Side-chain recognition between a minibinder and L-rhamnose mutarotase

A protein surface that mixes alanine, leucine and methionine with charged and amide side chains poses a problem of balance: a partner must cover the nonpolar atoms while compensating any polar group it takes out of water. Bacterial L-rhamnose mutarotase presents such a surface to an 86-residue minibinder. Every structure and effect described here comes from computational prediction, not from measurement.

Target sequence: MKRVGFTLKVKPELIEEYKAHHANVWPEMLDALRRHGWHNYTLFMRDDGLLFGYVEVPESFEKALAGMATEEVNARWQAMMAPYFENLSGAYADQSMVQLEEVFHLD

Starting binder: GEYRELTKEEAEELEERLKKRLSEEAIIVANPFEFEGKALVNFSIQLSERDPFSIWREVYAEDTLDDILEDVLEMVKNGERLPFAH

The two are predicted to dock like this:
């Protein structure tokens, strides 16, 4: 398994609604994540909306993301959730999800 | 205009054309979907292992595949990208 950490930024004014959506994630979405190898998938949030994601994947995050891209339920989830994230201009589009370097691990 | 749904074959053709125009090494998946009564296509694009993003485009009855392709390429060029939502 490979460990992946990343960040996103949720609009501070939408934090509570963001959390509400994650209290009852669609079962079809959960099934899709399981099918594509998302293990120990956890989202943490700081009170200003900075979101930290952690997931373990069998091969690479690139392949895990590609797997989810084939799922229609994921496209619907992305369409619903996109307005919750801070709108980074075109110059900052590649900074909307930032993958982090692993600097320490203990089994 | 009126919406129309892309077929799976049309979506796969757009994937191939986009790879040719952007990068043969890119991972590109096109997924037609319906949202709020609209027919759309989601392009999940990974130009590199650390550069994933999405582009959506509504699909209309009058669209050719070339119309969709050129709009998506312009969106990529202009940075009109969505994060992979979580």
């Amino acid at each position: 398994m490979k460990r992946v950490g990343f960040t996103l930024k949720v609009k501070p004014e939408l934090i509570e609604e963001y959390k509400a959506h994650h209290a009852n994630v669609w079962p079809e979405m959960l099934d899709a994540l399981r099918r594509h190898g998302w293990h120990n998938y956890t989202l943490f949030m700081r009170d200003d909306g900075l979101l930290f994601g952690y997931v373990e994947v069998p091969e690479s995050f690139e392949k895990a993301l590609a797997g989810m891209a084939t799922e229609e339920v994921n496209a619907r989830w992305q369409a619903m959730m996109a307005p919750y994230f801070e709108n980074l201009s075109g110059a900052y589009a590649d900074q909307s999800m930032v993958q982090l370097e692993e600097v320490f691990h203990l089994d | 205009g009126e919406y129309r749904e892309l077929t799976k074959e049309e979506a796969e053709e757009l994937e191939e054309r986009l790879k040719k125009r952007l990068s043969e090494e890119a991972i590109i998946v096109a997924n037609p979907f319906e949202f709020e009564g609209k027919a759309l296509v989601n392009f999940s694009i990974q130009l590199s292992e650390r550069d994933p993003f999405s582009i959506w485009r509504e699909v209309y009855a009058e669209d050719t595949l070339d119309d969709i392709l050129e709009d998506v390429l312009e969106m990529v060029k202009n940075g009109e990208r969505l994060p992979f939502a979580h």

The starting binder, the first baseline, lays its strands across the target's helical surface from Glu62 to Ala82, while its terminal His86 reaches toward target His22, Trp38 and Tyr41. All substitutions are in the binder.

The mutant I27W, F35L, S48R underperforms in silico. In the baseline, Ile27 rests against target Glu62, Ser48 grazes the same residue, and Phe35 covers target Ala79 and Met80. The mutant cannot be placed reliably on the target, and no single substitution can be blamed.

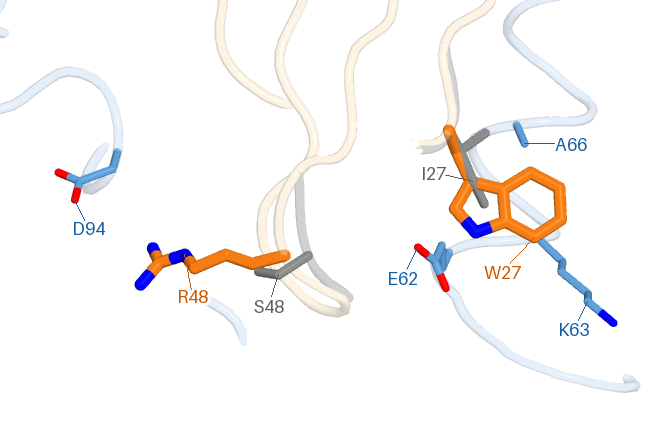
I27W and S48R overlaid on the baseline pose near target Glu62, Lys63 and Ala66, with old side chains gray, new ones orange and target residues blue. Dashes in these pictures mark polar contacts in a single prediction; some don't hold up in repeat predictions, and the text doesn't count them.

With Q46Y and R50M, predicted affinity falls. Binder Gln46 and Arg50 originally hydrogen-bond to the backbone of target Glu62 and Gln99, respectively. Methionine cannot replace arginine as a donor, which may contribute, but the mutant's geometry is uncertain.

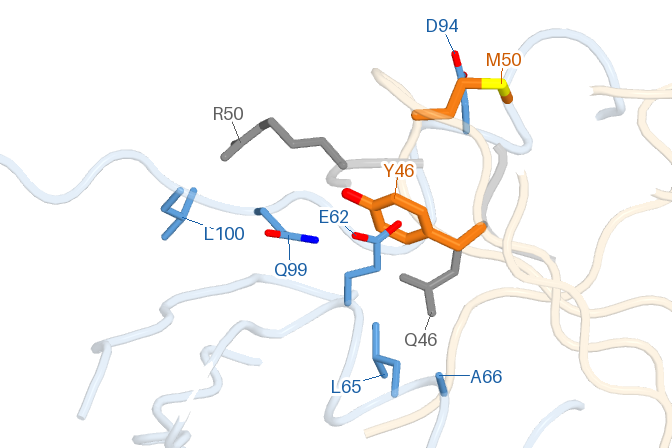
Q46Y and R50M overlaid on the baseline pose near target Glu62, Leu65 and Gln99.

Combining N31E, G79S and A85K weakens predicted binding. Beforehand, Asn31 hydrogen-bonds to the backbone of target Glu71, Gly79 has no steady partner, and Ala85 nestles against target Gln78, Met81 and Phe85. New charges may suit these surroundings poorly, though no dependable arrangement emerges to show it.

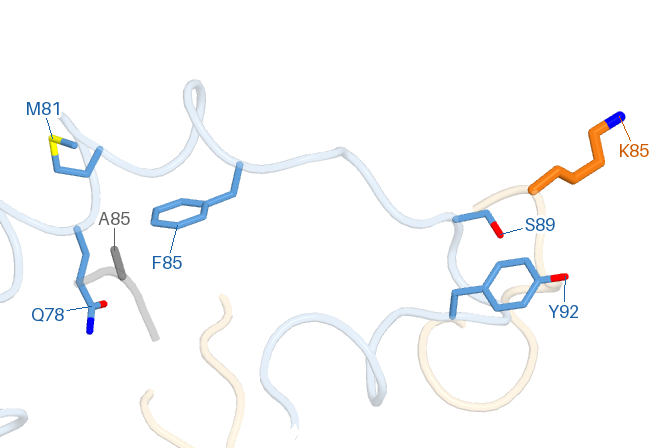
A85K overlaid on the baseline pose near target Gln78, Met81 and Phe85.

F33M leaves predicted affinity essentially unchanged and is not kept. From the first strand, Phe33 spans target Glu72, Ala75, Arg76 and Ala79, whereas methionine reaches only Ala75 and Arg76. Binder Trp56 gains contact with target Ala75, perhaps compensating, and binder Asn31 shifts its hydrogen bond to the backbone of target Ala69.

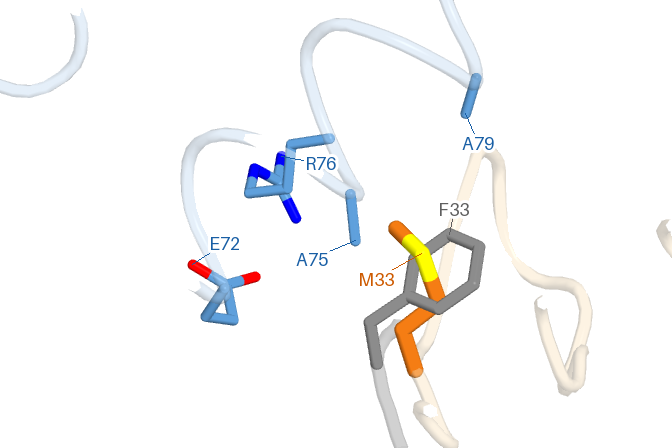
F33M beside target Glu72, Ala75, Arg76 and Ala79.

The predicted effect of F33I is neutral, so the baseline stands. Isoleucine also retains target Ala75 and Arg76, while binder Asn31 adds contacts with target Ala69 and Ala75, and binder Pro83 with target Leu8. Nonpolar bulk apparently suffices here without an aromatic ring.

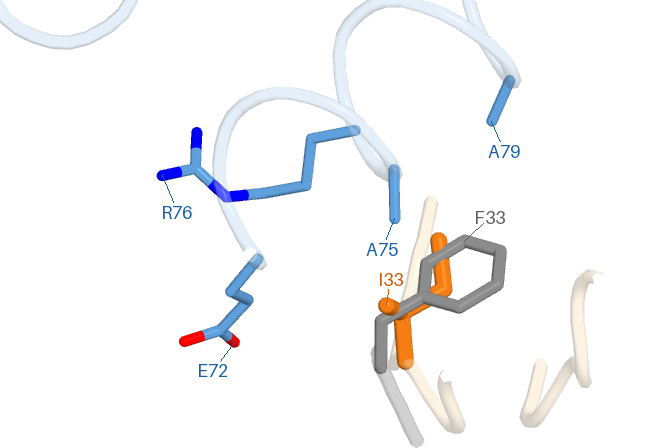
F33I beside target Glu72, Ala75, Arg76 and Ala79.

N31S is expected to reduce affinity. Asparagine reaches from the first strand to the target backbone at Glu71, and a smaller polar residue may neither bridge that gap nor offer useful packing. This remains an inference, since the mutant's position is unresolved.

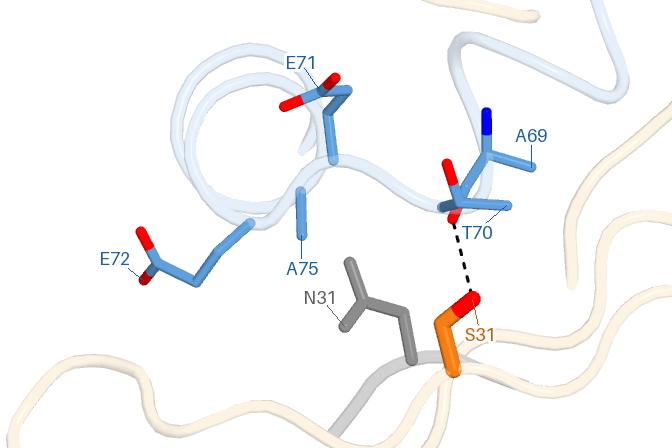
N31S near target Ala69, Thr70, Glu71 and Glu72.

The mutant N42Q, W56F, A61V performs about like the baseline in silico and is set aside. Gln42 packs against target Ala75, which asparagine only brushes. Phe56 keeps tryptophan's contacts with target Gln78 and Ala79 but loses Ala82, and position 61 stays off the interface. Elsewhere, binder Gln46 loses its hydrogen bond and binder Val29 leaves target Thr70, so gains and losses may cancel.

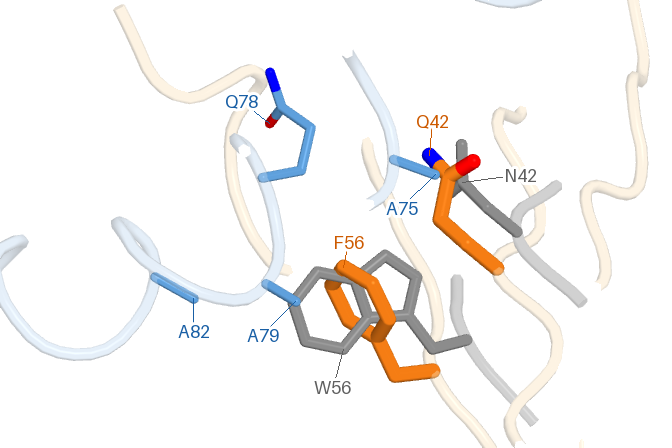
W56F and N42Q near target Ala75, Gln78, Ala79 and Ala82.

With Q46F and W56L, predicted affinity rises sharply, and this mutant becomes the baseline. On the second strand, Phe46 trades glutamine's hydrogen bond to target Glu62 for packing across Leu65, Ala66 and Ala69. On the third, Leu56 retains only target Ala79, while binder Leu82 takes over contact with target Ala82. Binder Asn31 now bonds to the backbone of target Ala69, and binder Ile27 and Val29 lose target Glu62 and Thr70. Short alanine side chains leave room for a ring to lie against a helix, a plausible source of the gain, but neither substitution is tested alone. The earlier Tyr46 mutant may suffer from its added hydroxyl or from the accompanying R50M.

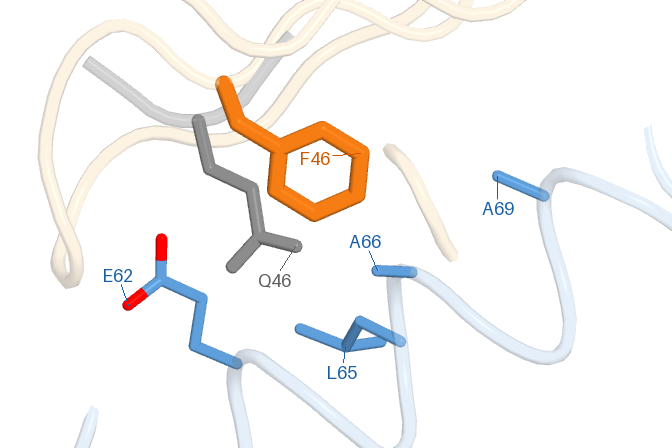
Q46F beside target Glu62, Leu65, Ala66 and Ala69.

Pairing N31V with F33K makes predicted binding far weaker. The pair removes both the hydrogen bond from Asn31 to target Ala69 and the ring covering target Ala75 and Arg76. No reliable complex results, and this mutant alone cannot separate the two effects.

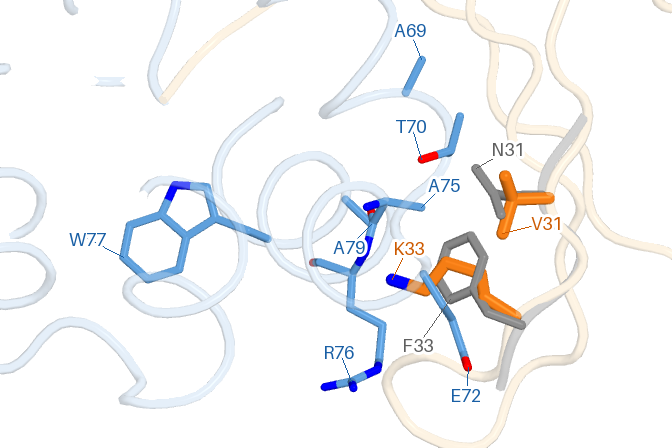
F33K and N31V overlaid on the baseline pose near target Ala69, Glu72, Ala75 and Arg76.

H86T has a negative predicted effect. In the current baseline, His86 sits among target Met29, Trp38, Tyr41 and Trp77, hydrogen-bonding through its side chain to Tyr41 and Asn74 and through its backbone to His22 and Trp77. Threonine instead touches target Leu8, with backbone bonds to Tyr18 and His22. It seems too short to fill this pocket.

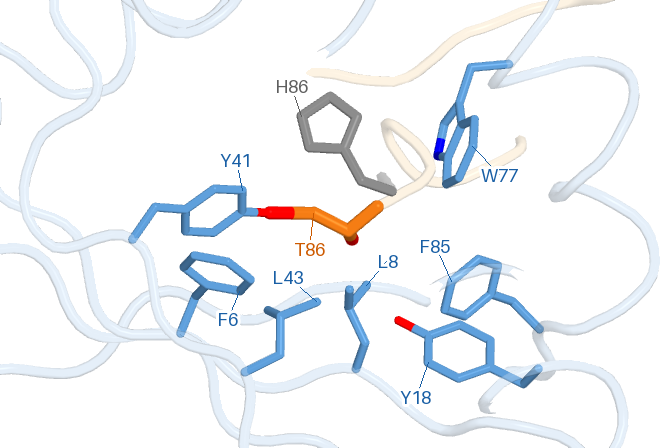
H86T among target Leu8, Tyr18, Tyr41 and Trp77.

F33R underperforms by a wide margin in silico. It puts a positive charge where phenylalanine covers target Ala75, Arg76 and Ala79. The cost of burying a charge is a plausible cause, although the new contacts cannot be assigned.

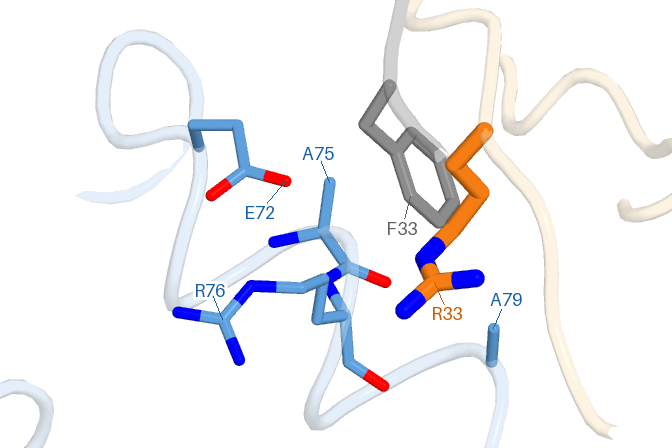
F33R near target Glu72, Ala75, Arg76 and Ala79.

With H86I, predicted affinity falls. Isoleucine preserves the backbone bonds to target His22 and Trp77 and packs against Met29, Leu33, Trp38 and Tyr41, but cannot reproduce histidine's side-chain bonds to Tyr41 and Asn74. The pocket appears to reward polar complementarity as well as filling.

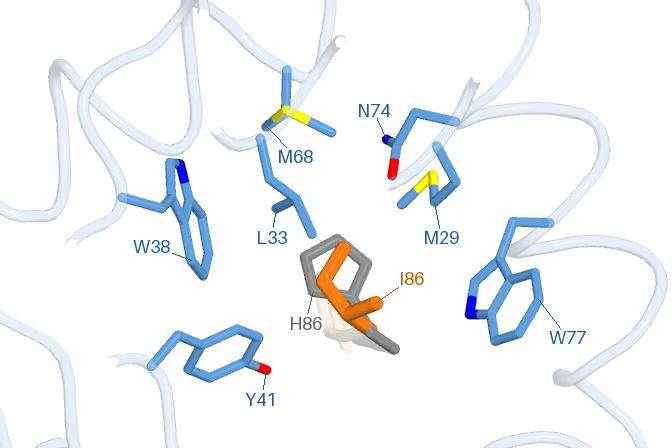
H86I among target Met29, Leu33, Trp38, Tyr41 and Asn74.

N78K makes no appreciable difference to predicted binding and is not retained. Neither side chain, on the binder's second helix, steadily touches the target. An added contact between binder Asn31 and target Ala75 brings no evident benefit.

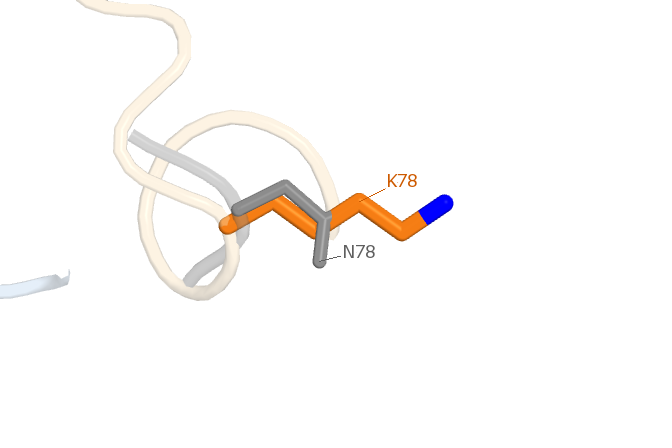
N78K, with no target residue near enough to be drawn.

F33D is expected to reduce affinity greatly. The ring spanning target Glu72 to Ala79 gives way to a short carboxylate, and the mutant has no trustworthy placement. Since both signs of charge fare badly, this patch probably calls for nonpolar cover despite its glutamate and arginine.

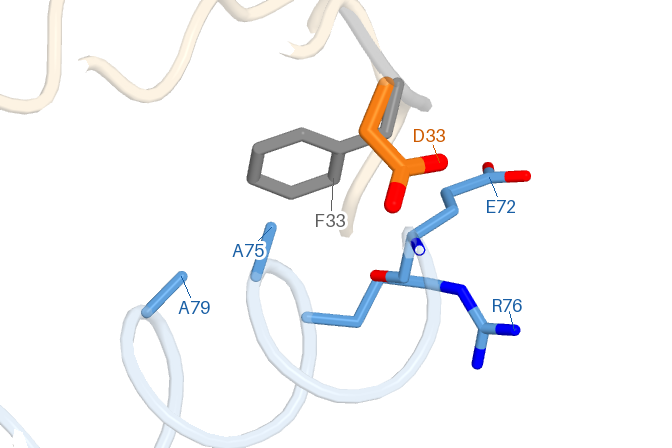
F33D overlaid on the baseline pose near target Glu72, Ala75, Arg76 and Ala79.

N31V alone outperforms the baseline in silico and is carried forward. Valine gives up the hydrogen bond to target Ala69 and packs against Thr70 and Glu72, while binder Val29 regains target Thr70. The branched, nonpolar side chain suits a strand and probably supplies packing that serine lacks. The result also points to F33K as the liability in the earlier pair.

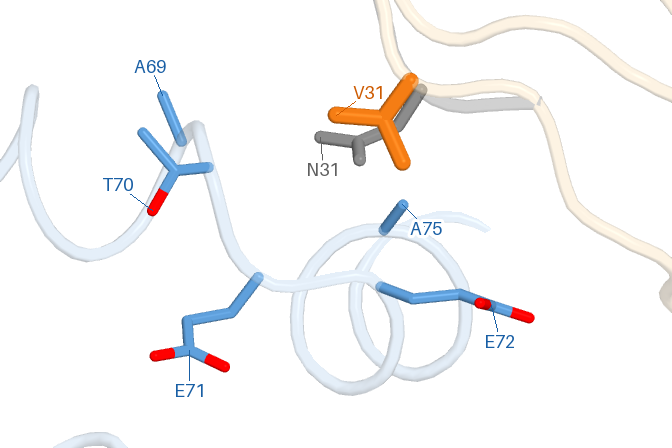
N31V beside target Ala69, Thr70, Glu72 and Ala75.

For E5K, D51F and S54N together, predicted binding is stronger, and all three enter the baseline. In the loops, Lys5 forms a salt bridge with target Glu72 where glutamate has no steady partner, and Phe51 exchanges aspartate's hydrogen bond to target Gln99 for packing against Met97 and Gln99. On the third strand, Asn54 keeps serine's hydrogen bond to target Gln78. The backbones of binder Gly79 and Arg81 also gain bonds to target Ser89 and Leu88, respectively. Charge pairing and added nonpolar contact may both help, but their shares are unknown.

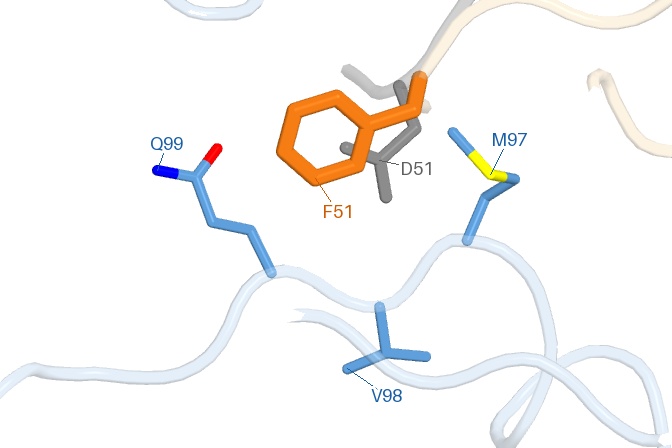
D51F beside target Met97, Val98 and Gln99.

The predicted effect of F33G is negative. Glycine keeps none of the ring's contacts with target Glu72, Ala75, Arg76 and Ala79. Binder Asn42 now lies against target Ala75, which is apparently too little to replace the missing bulk.

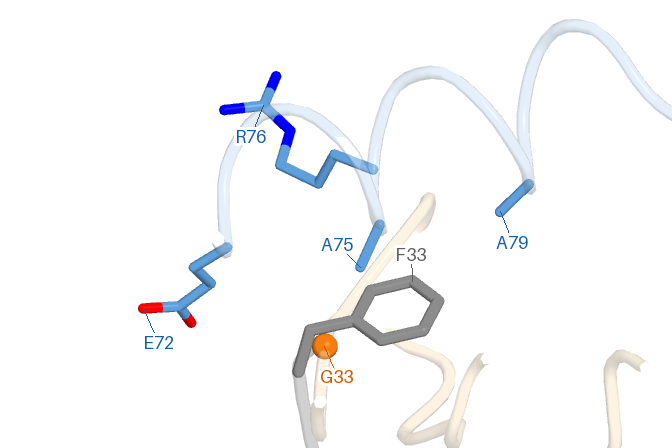
F33G near target Glu72, Ala75, Arg76 and Ala79.

F84N weakens predicted binding. From the binder's tail, Phe84 fits among target Leu65, Met68, Ala69, Asn74 and Met97, whereas asparagine only skims Leu8, Leu65 and Gln78. Binder His86 also loses its packing against target Tyr41. A small amide probably leaves this largely nonpolar hollow underfilled.

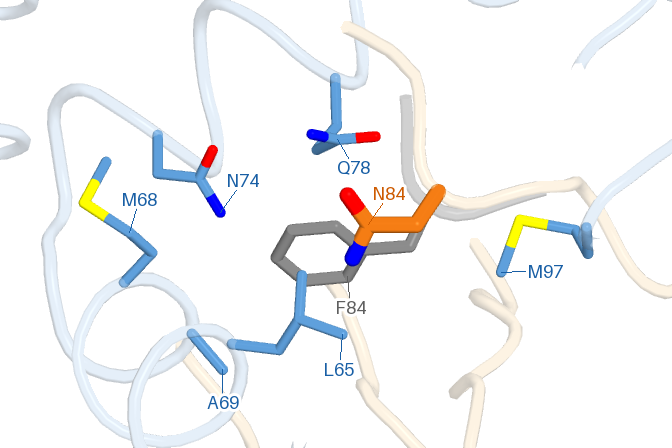
F84N near target Leu65, Met68, Ala69, Asn74 and Met97.

The best design overall carries E5K, N31V, Q46F, D51F, S54N and W56L. Its predicted binding is far stronger than that of the starting binder, and its interface is modelled with confidence.

Final binder: GEYRKLTKEEAEELEERLKKRLSEEAIIVAVPFEFEGKALVNFSIFLSERFPFNILREVYAEDTLDDILEDVLEMVKNGERLPFAH

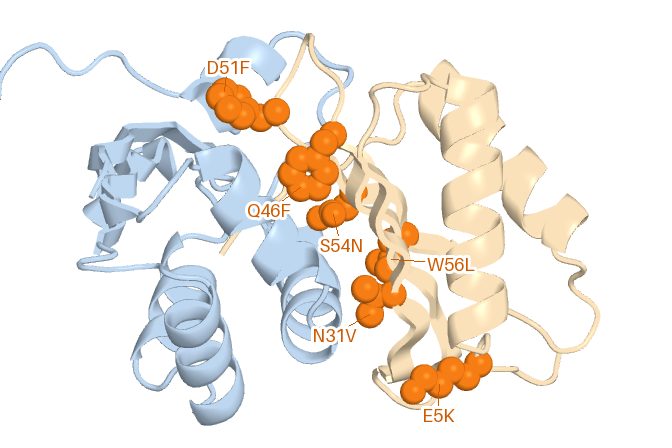
The whole final complex, with the target pale blue, the binder pale orange and the side chains that differ from the start as orange spheres.

The predictions favor a nonpolar strand face against the target's helices, together with a tail seated in the neighboring pocket. Single substitutions give the clearest evidence: binder position 33 needs nonpolar bulk, position 31 prefers valine to asparagine or serine, position 84 prefers phenylalanine to a small amide, and position 86 does best with histidine, which both packs and hydrogen-bonds. Phe46 with Leu56, and Lys5 with Phe51 and Asn54, are favored as groups, without individual credit. The predictions argue most strongly against a charge at position 33, and also against glycine there, asparagine at 84, and threonine or isoleucine in place of the terminal histidine.